Client: What chemical problem does this site pose? The target is a DinB family protein from Caldilineaceae, and I have a 74-residue minibinder.

Target sequence: MGLKDTVVQSAAGFLIERPGKAKSLDEWQAALAASGAAIDERAAAAKDPVKASIVLRHISGIERWGQRRLRVFLGEPALADEYDGYRPSTDLTLDEQRAFFQATRAHTLALIDLLKAADRAPDTVAHNDYGPLSMRGWLRYLDIHASLESKKIATR

Starting binder: MSKSSEDLESLIEMLEEFEEVLEAAVALWRKLKKAGMPIKDREDKVTDAIADGFLEVIWDHQAADSDDDDDDSF

Modelled complex:
Amino acid sequence: MGLKDTVVQSAAGFLIERPGKAKSLDEWQAALAASGAAIDERAAAAKDPVKASIVLRHISGIERWGQRRLRVFLGEPALADEYDGYRPSTDLTLDEQRAFFQATRAHTLALIDLLKAADRAPDTVAHNDYGPLSMRGWLRYLDIHASLESKKIATR
Amino acid sequence: MSKSSEDLESLIEMLEEFEEVLEAAVALWRKLKKAGMPIKDREDKVTDAIADGFLEVIWDHQAADSDDDDDDSF
């Protein structure tokens, strides 16, 4: 990894972790509920259903990969696998990808309830690219990643 | 072009895009002030816009350097 990649990844990690810690778990739960609804509304209004389906599949895959990292805070063993295997099928219609995404986001919100009750969680869990992130850093990552990716969905 | 030259050009492009984010943040501040928004709320919105804008720039450049996300179907 070259100097540019190290500086850029460190900067990105800081832009995730620091704003992540600016909100409580309750505030992140509300933000994720709101952004989930906004993303689905955008997908429902998509000009190109095929493009929207591809975008939602990627968002859902990253979020399920992130949920496995959230479960490390709950006691599951740490791992460093890639997100490639977390994506839903390419055969799903847009409506099915939307339902899958909504279920994925609902599972994230349920995990936040468990995280609020966790009393022996590690301080951080490693992100493959951005290094150690707190619970709240992970939640910011999932929120901002999905929100920025959803901008690829052009609306009517 | 060598790896080092490509990295430098990419970094310079990112810095130019960061400048655009900051210019947009200044414009946002002026707009919110004209609309009468309280200073604390303006600070929050502008700070969020900068952080989100910088991440978008970084991620756009990372996507351009890698294309293994776009078509990962099975």
């Amino acid at each position: 990894m070259g100097l540019k990649d190290t500086v850029v990844q460190s900067a990105a990690g800081f832009l995730i972790e620091r704003p992540g810690k600016a909100k409580s778990l309750d505030e992140w739960q509300a933000a994720l509920a709101a952004s989930g609804a906004a993303i689905d509304e955008r997908a429902a209004a998509a000009k190109d259903p095929v493009k929207a389906s591809i975008v939602l599949r990627h968002i859902s895959g990253i979020e399920r990969w992130g949920q496995r990292r959230l479960r490390v805070f709950l006691g599951e063993p740490a791992l460093a696998d890639e997100y490639d295997g977390y994506r839903p099928s390419t055969d799903l219609t847009l409506d099915e990808q939307r339902a899958f995404f909504q279920a994925t986001r609902a599972h994230t919100l349920a995990l936040i309830d468990l995280l609020k009750a966790a009393d022996r969680a590690p301080d951080t869990v490693a992100h493959n690219d951005y290094g150690p992130l707190s619970m709240r850093g992970w939640l910011r990552y999932l929120d901002i990643h999905a929100s920025l990716e959803s901008k690829k969905i052009a609306t009517r | 072009m060598s790896k080092s030259s490509e990295d430098l050009e990419s970094l310079i492009e990112m810095l130019e895009e960061f400048e655009e984010v900051l210019e947009a943040a200044v414009a946002l501040w002026r707009k919110l002030k004209k609309a009468g928004m309280p200073i604390k709320d303006r600070e929050d919105k502008v700070t969020d816009a900068i952080a989100d804008g910088f991440l978008e720039v970084i991620w756009d450049h990372q996507a351009a350097d890698s294309d293994d996300d776009d078509d990962d179907s099975f």

Consultant: The site mixes greasy and aromatic side chains with charged ones, so a binder must cover nonpolar surface without burying unpaired charges. Every structure and binding change we discuss is a model's prediction rather than an observation.

Client: Each round mutates the incumbent, the best binder so far. What about D7->E + K31->A + W59->R?

Consultant: The predicted effect is strongly negative, with no reliable pose. In the starting binder, D7 touches target K4, K31 has no steady partner, and W59, on the second helix, lies against target Y130, Y141, I144, H145 and L148. Putting a charge there is a plausible cause.

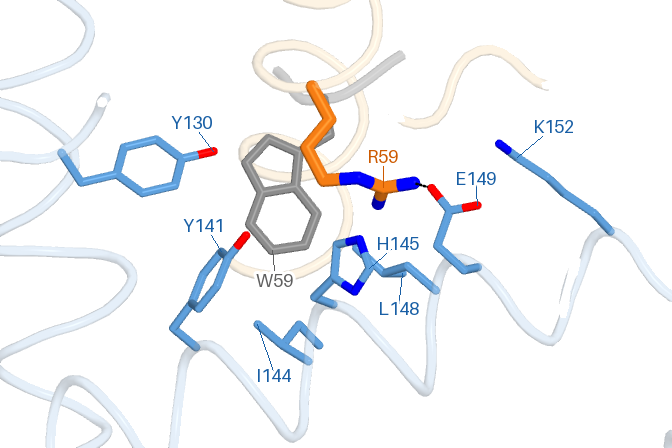
W59->R near target Y130, Y141 and I144, with the old side chain gray, the new orange and target residues blue. Dashes in these pictures mark polar contacts in a single prediction; the text goes by what most predictions agree on, which may be fewer bonds.

Client: And W59->Y + D69->P + F74->M?

Consultant: This is a poorer predicted binder, and its placement is uncertain. Tyrosine keeps a ring but brings a hydroxyl into largely nonpolar surroundings, while proline removes the charge that pairs with target R87. F74 only grazes the target.

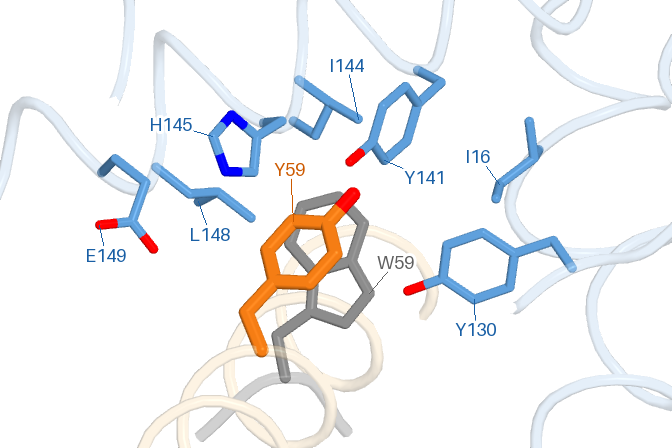
W59->Y with target Y130, I144 and H145.

Client: L55->W + D72->W + F74->R?

Consultant: It is far inferior by the score and has no dependable pose. Binder L55 nestles among target A12, L15, I16 and I144, where tryptophan may not fit. Tail residue D72 also gives up the charge it offers target R87.

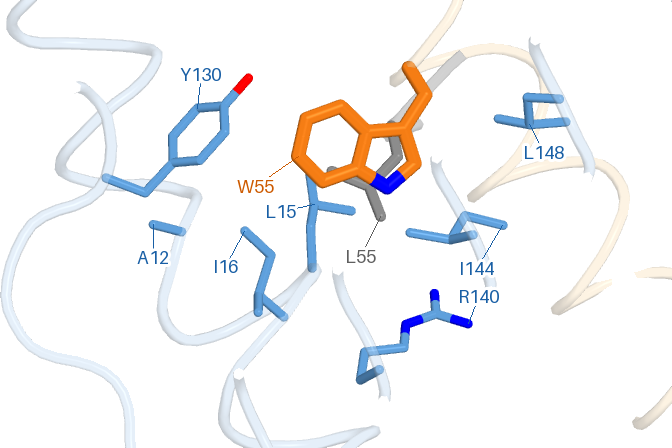
L55->W with target L15, I16 and I144.

Client: How does E56->I + Q62->W + D69->W fare?

Consultant: It is computed to be very unfavorable, and cannot be placed with confidence. The original residues make salt bridges to target K151 and R87 through E56 and D69, and a hydrogen bond to target Y130 through Q62. Hydrophobic replacements are unlikely to compensate.

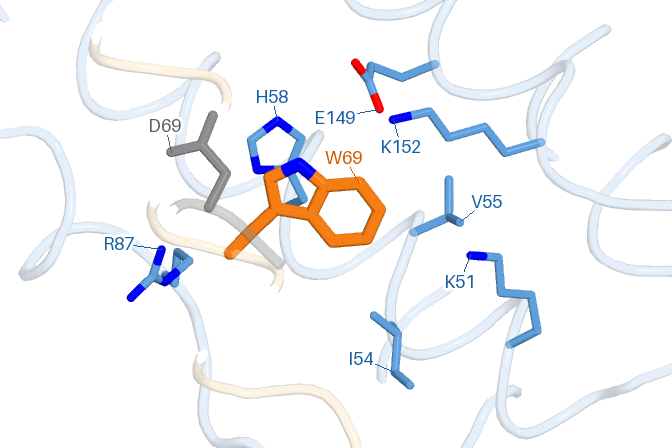
D69->W with target H58, R87 and K152.

Client: L55->Y + D70->P + D72->W?

Consultant: That is expected to be a weaker binder, again without a settled pose. A bulky ring may crowd leucine's niche, though both tail mutations confound that reading.

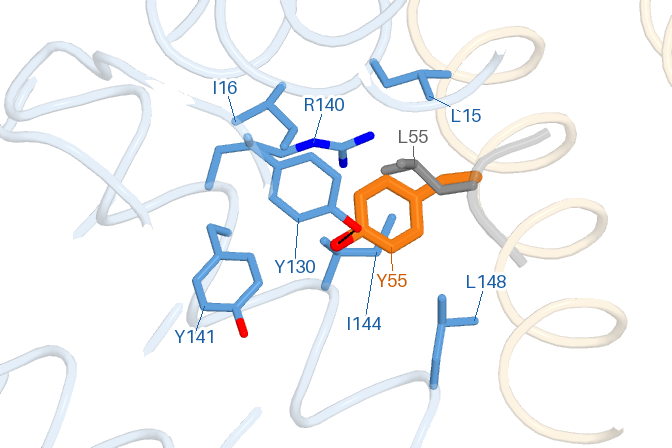
L55->Y with target L15, I16 and I144.

Client: W59->F alone?

Consultant: The predicted effect is positive, and this becomes the incumbent. Phenylalanine loses the hydrogen bond to target Y130 but touches the same residues. The binder shifts: its L11 and M14 gain contacts with target L3, K4 and V7, while its D52 leaves target R140. I infer that a smaller, nonpolar ring seats the helices better.

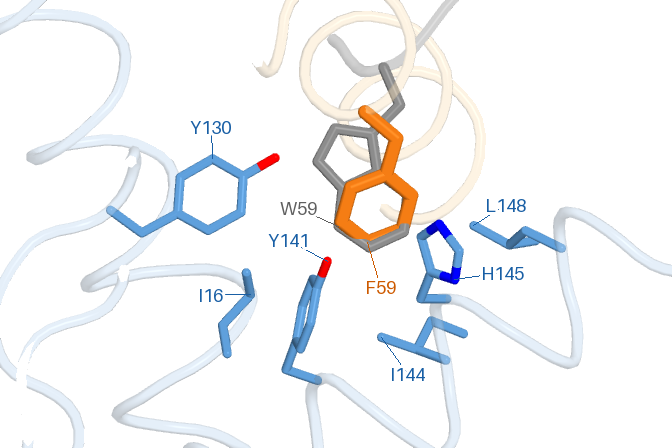
W59->F with target Y130, Y141, H145 and L148.

Client: F54->N + I58->V + D68->N?

Consultant: It is a much poorer predicted binder, with no trustworthy pose. In the incumbent, F54 brushes target L15, I58 rests on target Y130, and D68 pairs with target R87. Trimming nonpolar surface and neutralizing that charge could both cost something.

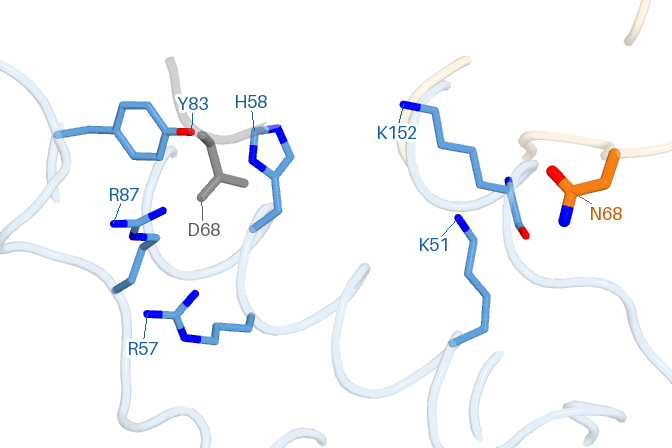
D68->N near target Y83 and R87, with the variant laid onto the earlier design's pose.

Client: L11->Q + I58->H + A63->K?

Consultant: This is inferior by the score. Binder H58 contacts target V8 and hydrogen-bonds to Y130, but Q11 largely abandons leucine's hold on target L3, K4 and V7, and position 63 loses a backbone bond to target D129. The shifted binder gains contact with target F14, apparently too little to offset its loosened first helix.

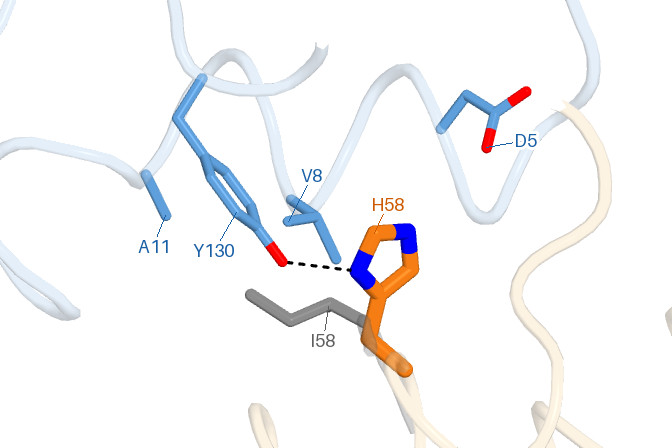
I58->H with target V8 and Y130.

Client: S10->F + D52->M + A64->V?

Consultant: The predicted effect is heavily negative, leaving the pose unresolved. Binder S10 hydrogen-bonds to target K4, which phenylalanine's side chain cannot do. D52 touches target L148 and A64 has no steady partner, so their contacts explain little.

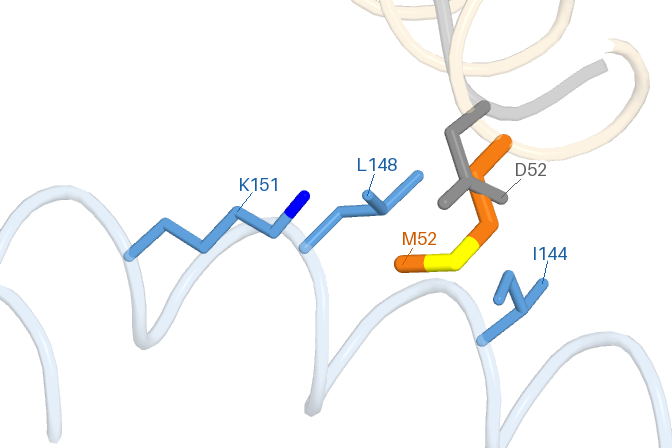
D52->M with target I144, L148 and K151.

Client: L55->K + I58->L + D68->S?

Consultant: It is expected to be a far weaker binder, with no convincing placement. Lysine brings charge to a position enclosed by target L15, I16, I144 and L148, probably a costly burial. The other mutations reshape the side chain against target Y130 and remove R87's acidic partner.

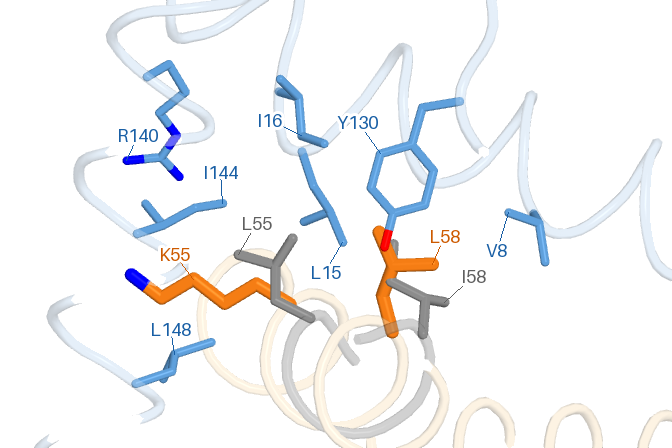
L55->K + I58->L with target L15, I16, Y130 and I144.

Client: F18->W + D71->G + F74->P?

Consultant: This is computed to be favorable, and all three are kept. On the first helix, F18 only skims target V7, whereas tryptophan covers V7 and A11 in a shifted pose. Positions 71 and 74 have no steady contacts before or after. The larger ring may help, but so might altered tail flexibility.

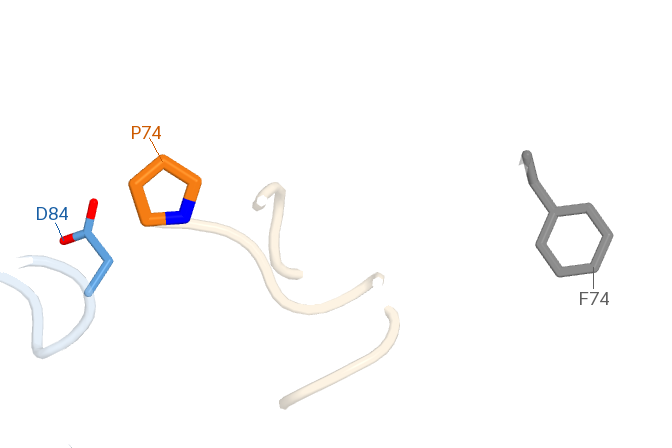
F74->P near target D84, with the old binder laid onto the new pose.

Client: R30->K + Q62->K + D69->P?

Consultant: The predicted effect is about neutral, so the incumbent stays. Binder K62 adds a salt bridge to target D129, position 30 stays out of contact, and P69 drops a faint touch on target R87. Lost packing against target A11 and L148 may cancel any gain.

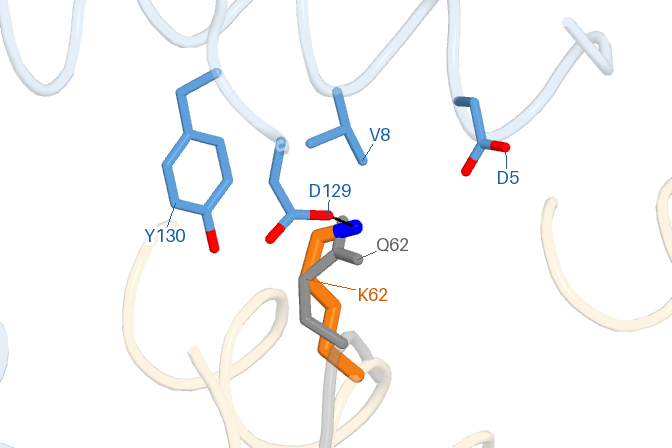
Q62->K with target D129 and Y130.

Client: E19->A + T47->E + D72->L?

Consultant: It is a better predicted binder and takes over as incumbent. Position 72 trades a hydrogen bond to target H58 for packing against target I54, V55 and H58, a patch that seems to suit leucine. Positions 19 and 47 make no steady contact, and binder D52 regains target R140. No mutation is isolated, though L72 offers the most direct explanation.

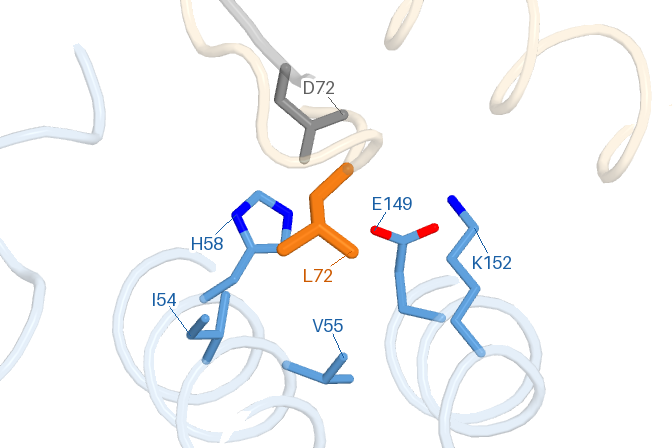
D72->L with target I54, V55 and H58, the old binder laid onto the new pose.

Client: L55->T + D60->E + D70->S?

Consultant: That is computed to be highly unfavorable. Threonine keeps target I144 but loses A12, L15 and I16, suggesting it underfills the space. Binder E60 loses aspartate's salt bridge to target K152, and position 70 remains marginal.

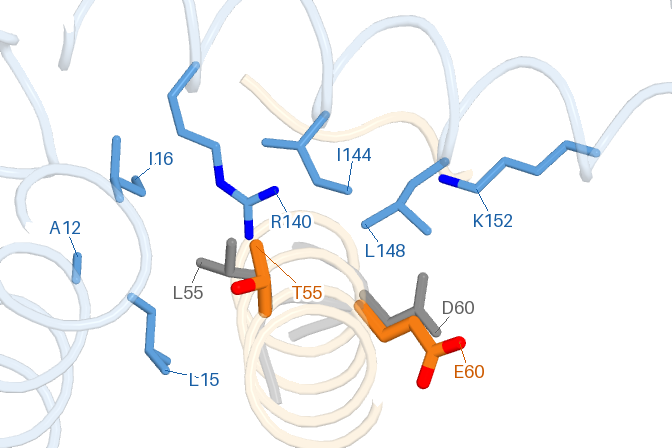
L55->T + D60->E with target L15, I16, I144 and K152.

Client: S5->E + F54->M + Q62->K?

Consultant: This is superior by the score, and all three carry forward. Binder K62 pairs with target D129 and lies against Y130, where glutamine hardly reaches. M54 retains target L15, and E5 has no steady partner. Binder E47 and I50 now engage target R18 and F14. Since K62 also appears in a neutral round, its benefit may depend on context.

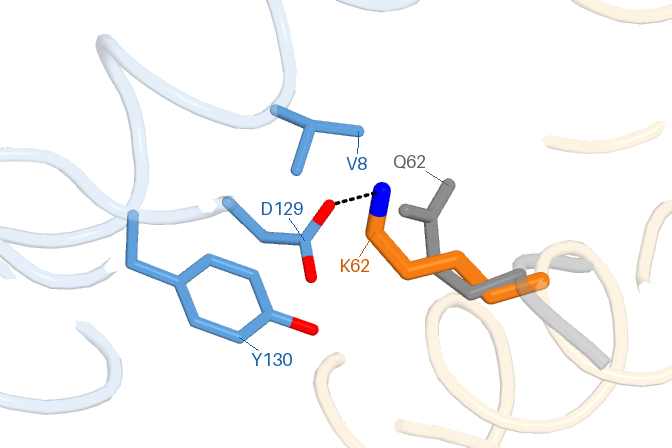
Q62->K with target V8, D129 and Y130.

Client: D70->L by itself?

Consultant: Predicted binding is essentially unchanged, and the mutation is not kept. Instead of grazing target K51, the position now contacts target I54. But binder L72 loses I54 and D68 loses target R87, so the tail seems merely to exchange contacts.

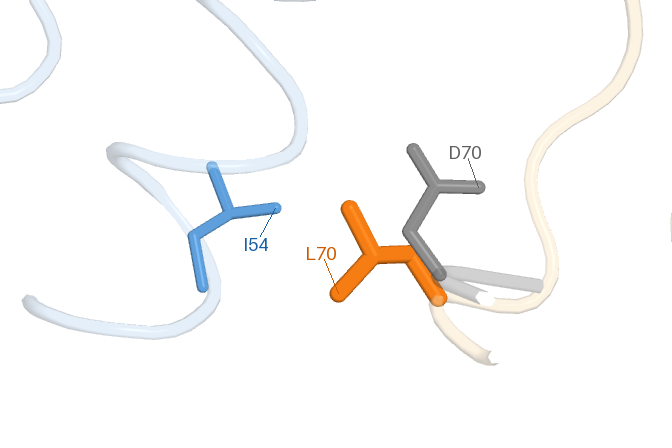
D70->L with target I54.

Client: L55->F + I58->R + G71->Y?

Consultant: It is expected to be a much weaker binder, lacking a credible pose. Phenylalanine may crowd leucine's site, arginine puts charge where isoleucine meets target V8 and Y130, and tyrosine could disturb glycine's backbone bond to target K152.

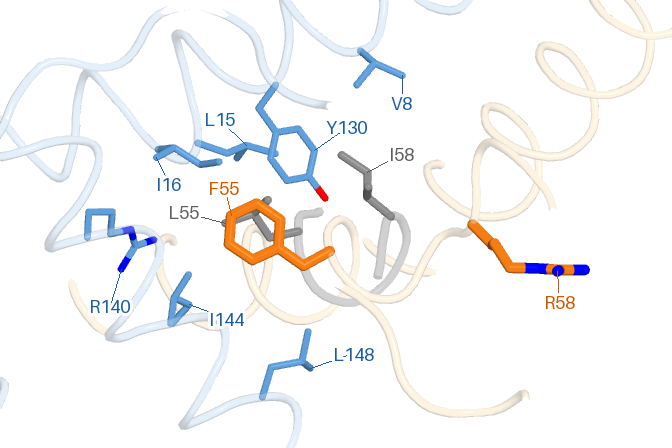
L55->F + I58->R with target V8, L15, Y130 and I144.

Client: D52->E + M54->Y + P74->T?

Consultant: The predicted effect is negative. Binder E52 leaves target R140 and I144 for L148 and K151, and binder I50 loses target F14. Y54 keeps target L15, while T74 adds contacts with target I62 and D129. The contacts do not clearly explain the decline, though the redirected acid may contribute.

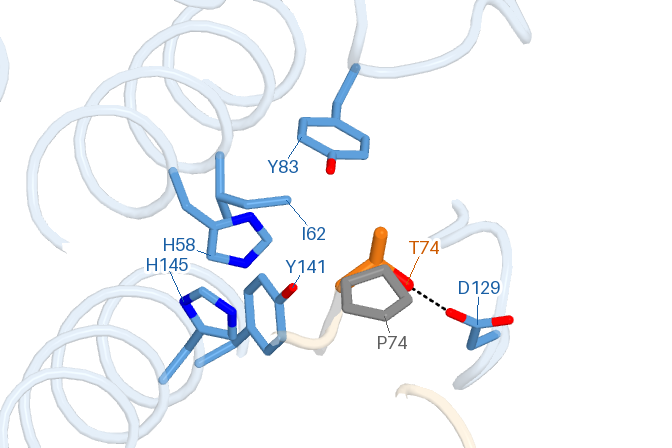
P74->T with target I62, Y83, D129 and Y141.

Client: D52->E + L55->V + K62->E?

Consultant: This is a far poorer predicted binder. Binder E52 again loses target R140, and the shorter V55 gives up target I16 while touching L148. E62 hydrogen-bonds to target Y130 but sits near D129, probably turning attraction into repulsion.

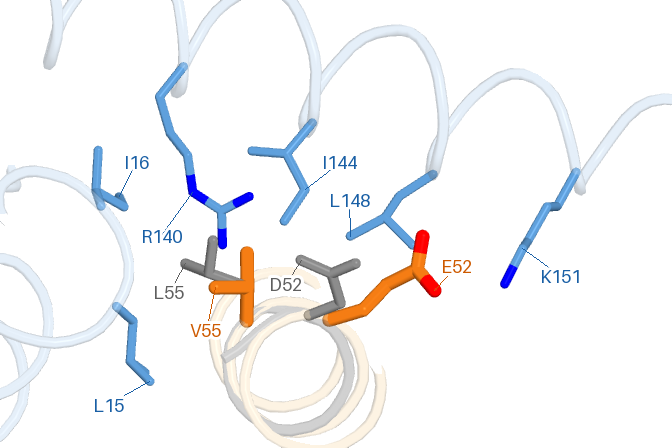
L55->V + D52->E with target L15, I16, R140 and L148.

Client: Which design is best overall?

Consultant: The incumbent carrying S5->E + F18->W + E19->A + T47->E + F54->M + W59->F + Q62->K + D71->G + D72->L + F74->P. It is expected to be a far stronger binder than the start, and its interface is confidently modelled.

Its sequence: MSKSEEDLESLIEMLEEWAEVLEAAVALWRKLKKAGMPIKDREDKVEDAIADGMLEVIFDHKAADSDDDDGLSP

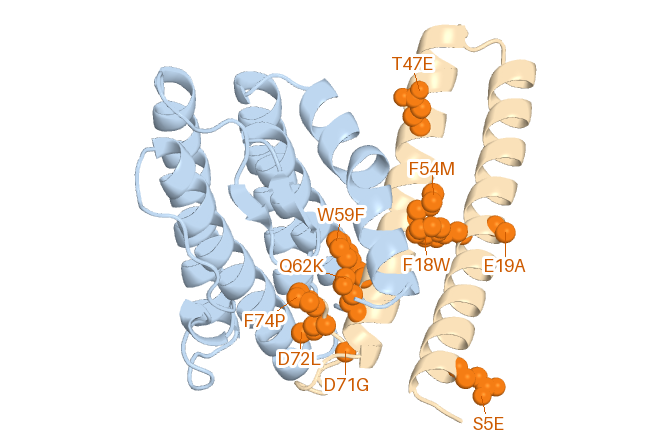
The final complex, target pale blue and binder pale orange, with side chains that differ from the start as orange spheres.

Client: So what does this target want?

Consultant: The predictions favor a closely fitted nonpolar core on the binder's second helix: L55 against target L15, I16 and I144, I58 against target V8 and Y130, and F59 against target Y130, H145 and L148. Binder L11, M14 and W18 cover the target's N-terminal helix, and tail residue L72 covers target I54, V55 and H58.

Around these, they favor complementary charges: binder E47, D52, E56, D65 and D68 face target R18, R140, K151, K4 and R87 respectively, and binder K62 faces target D129.

They disfavor charge in the core, an acid at binder position 62, and larger or smaller replacements for L55. Those warnings come from combined mutations, and W59->F is the only gain traced to a single change.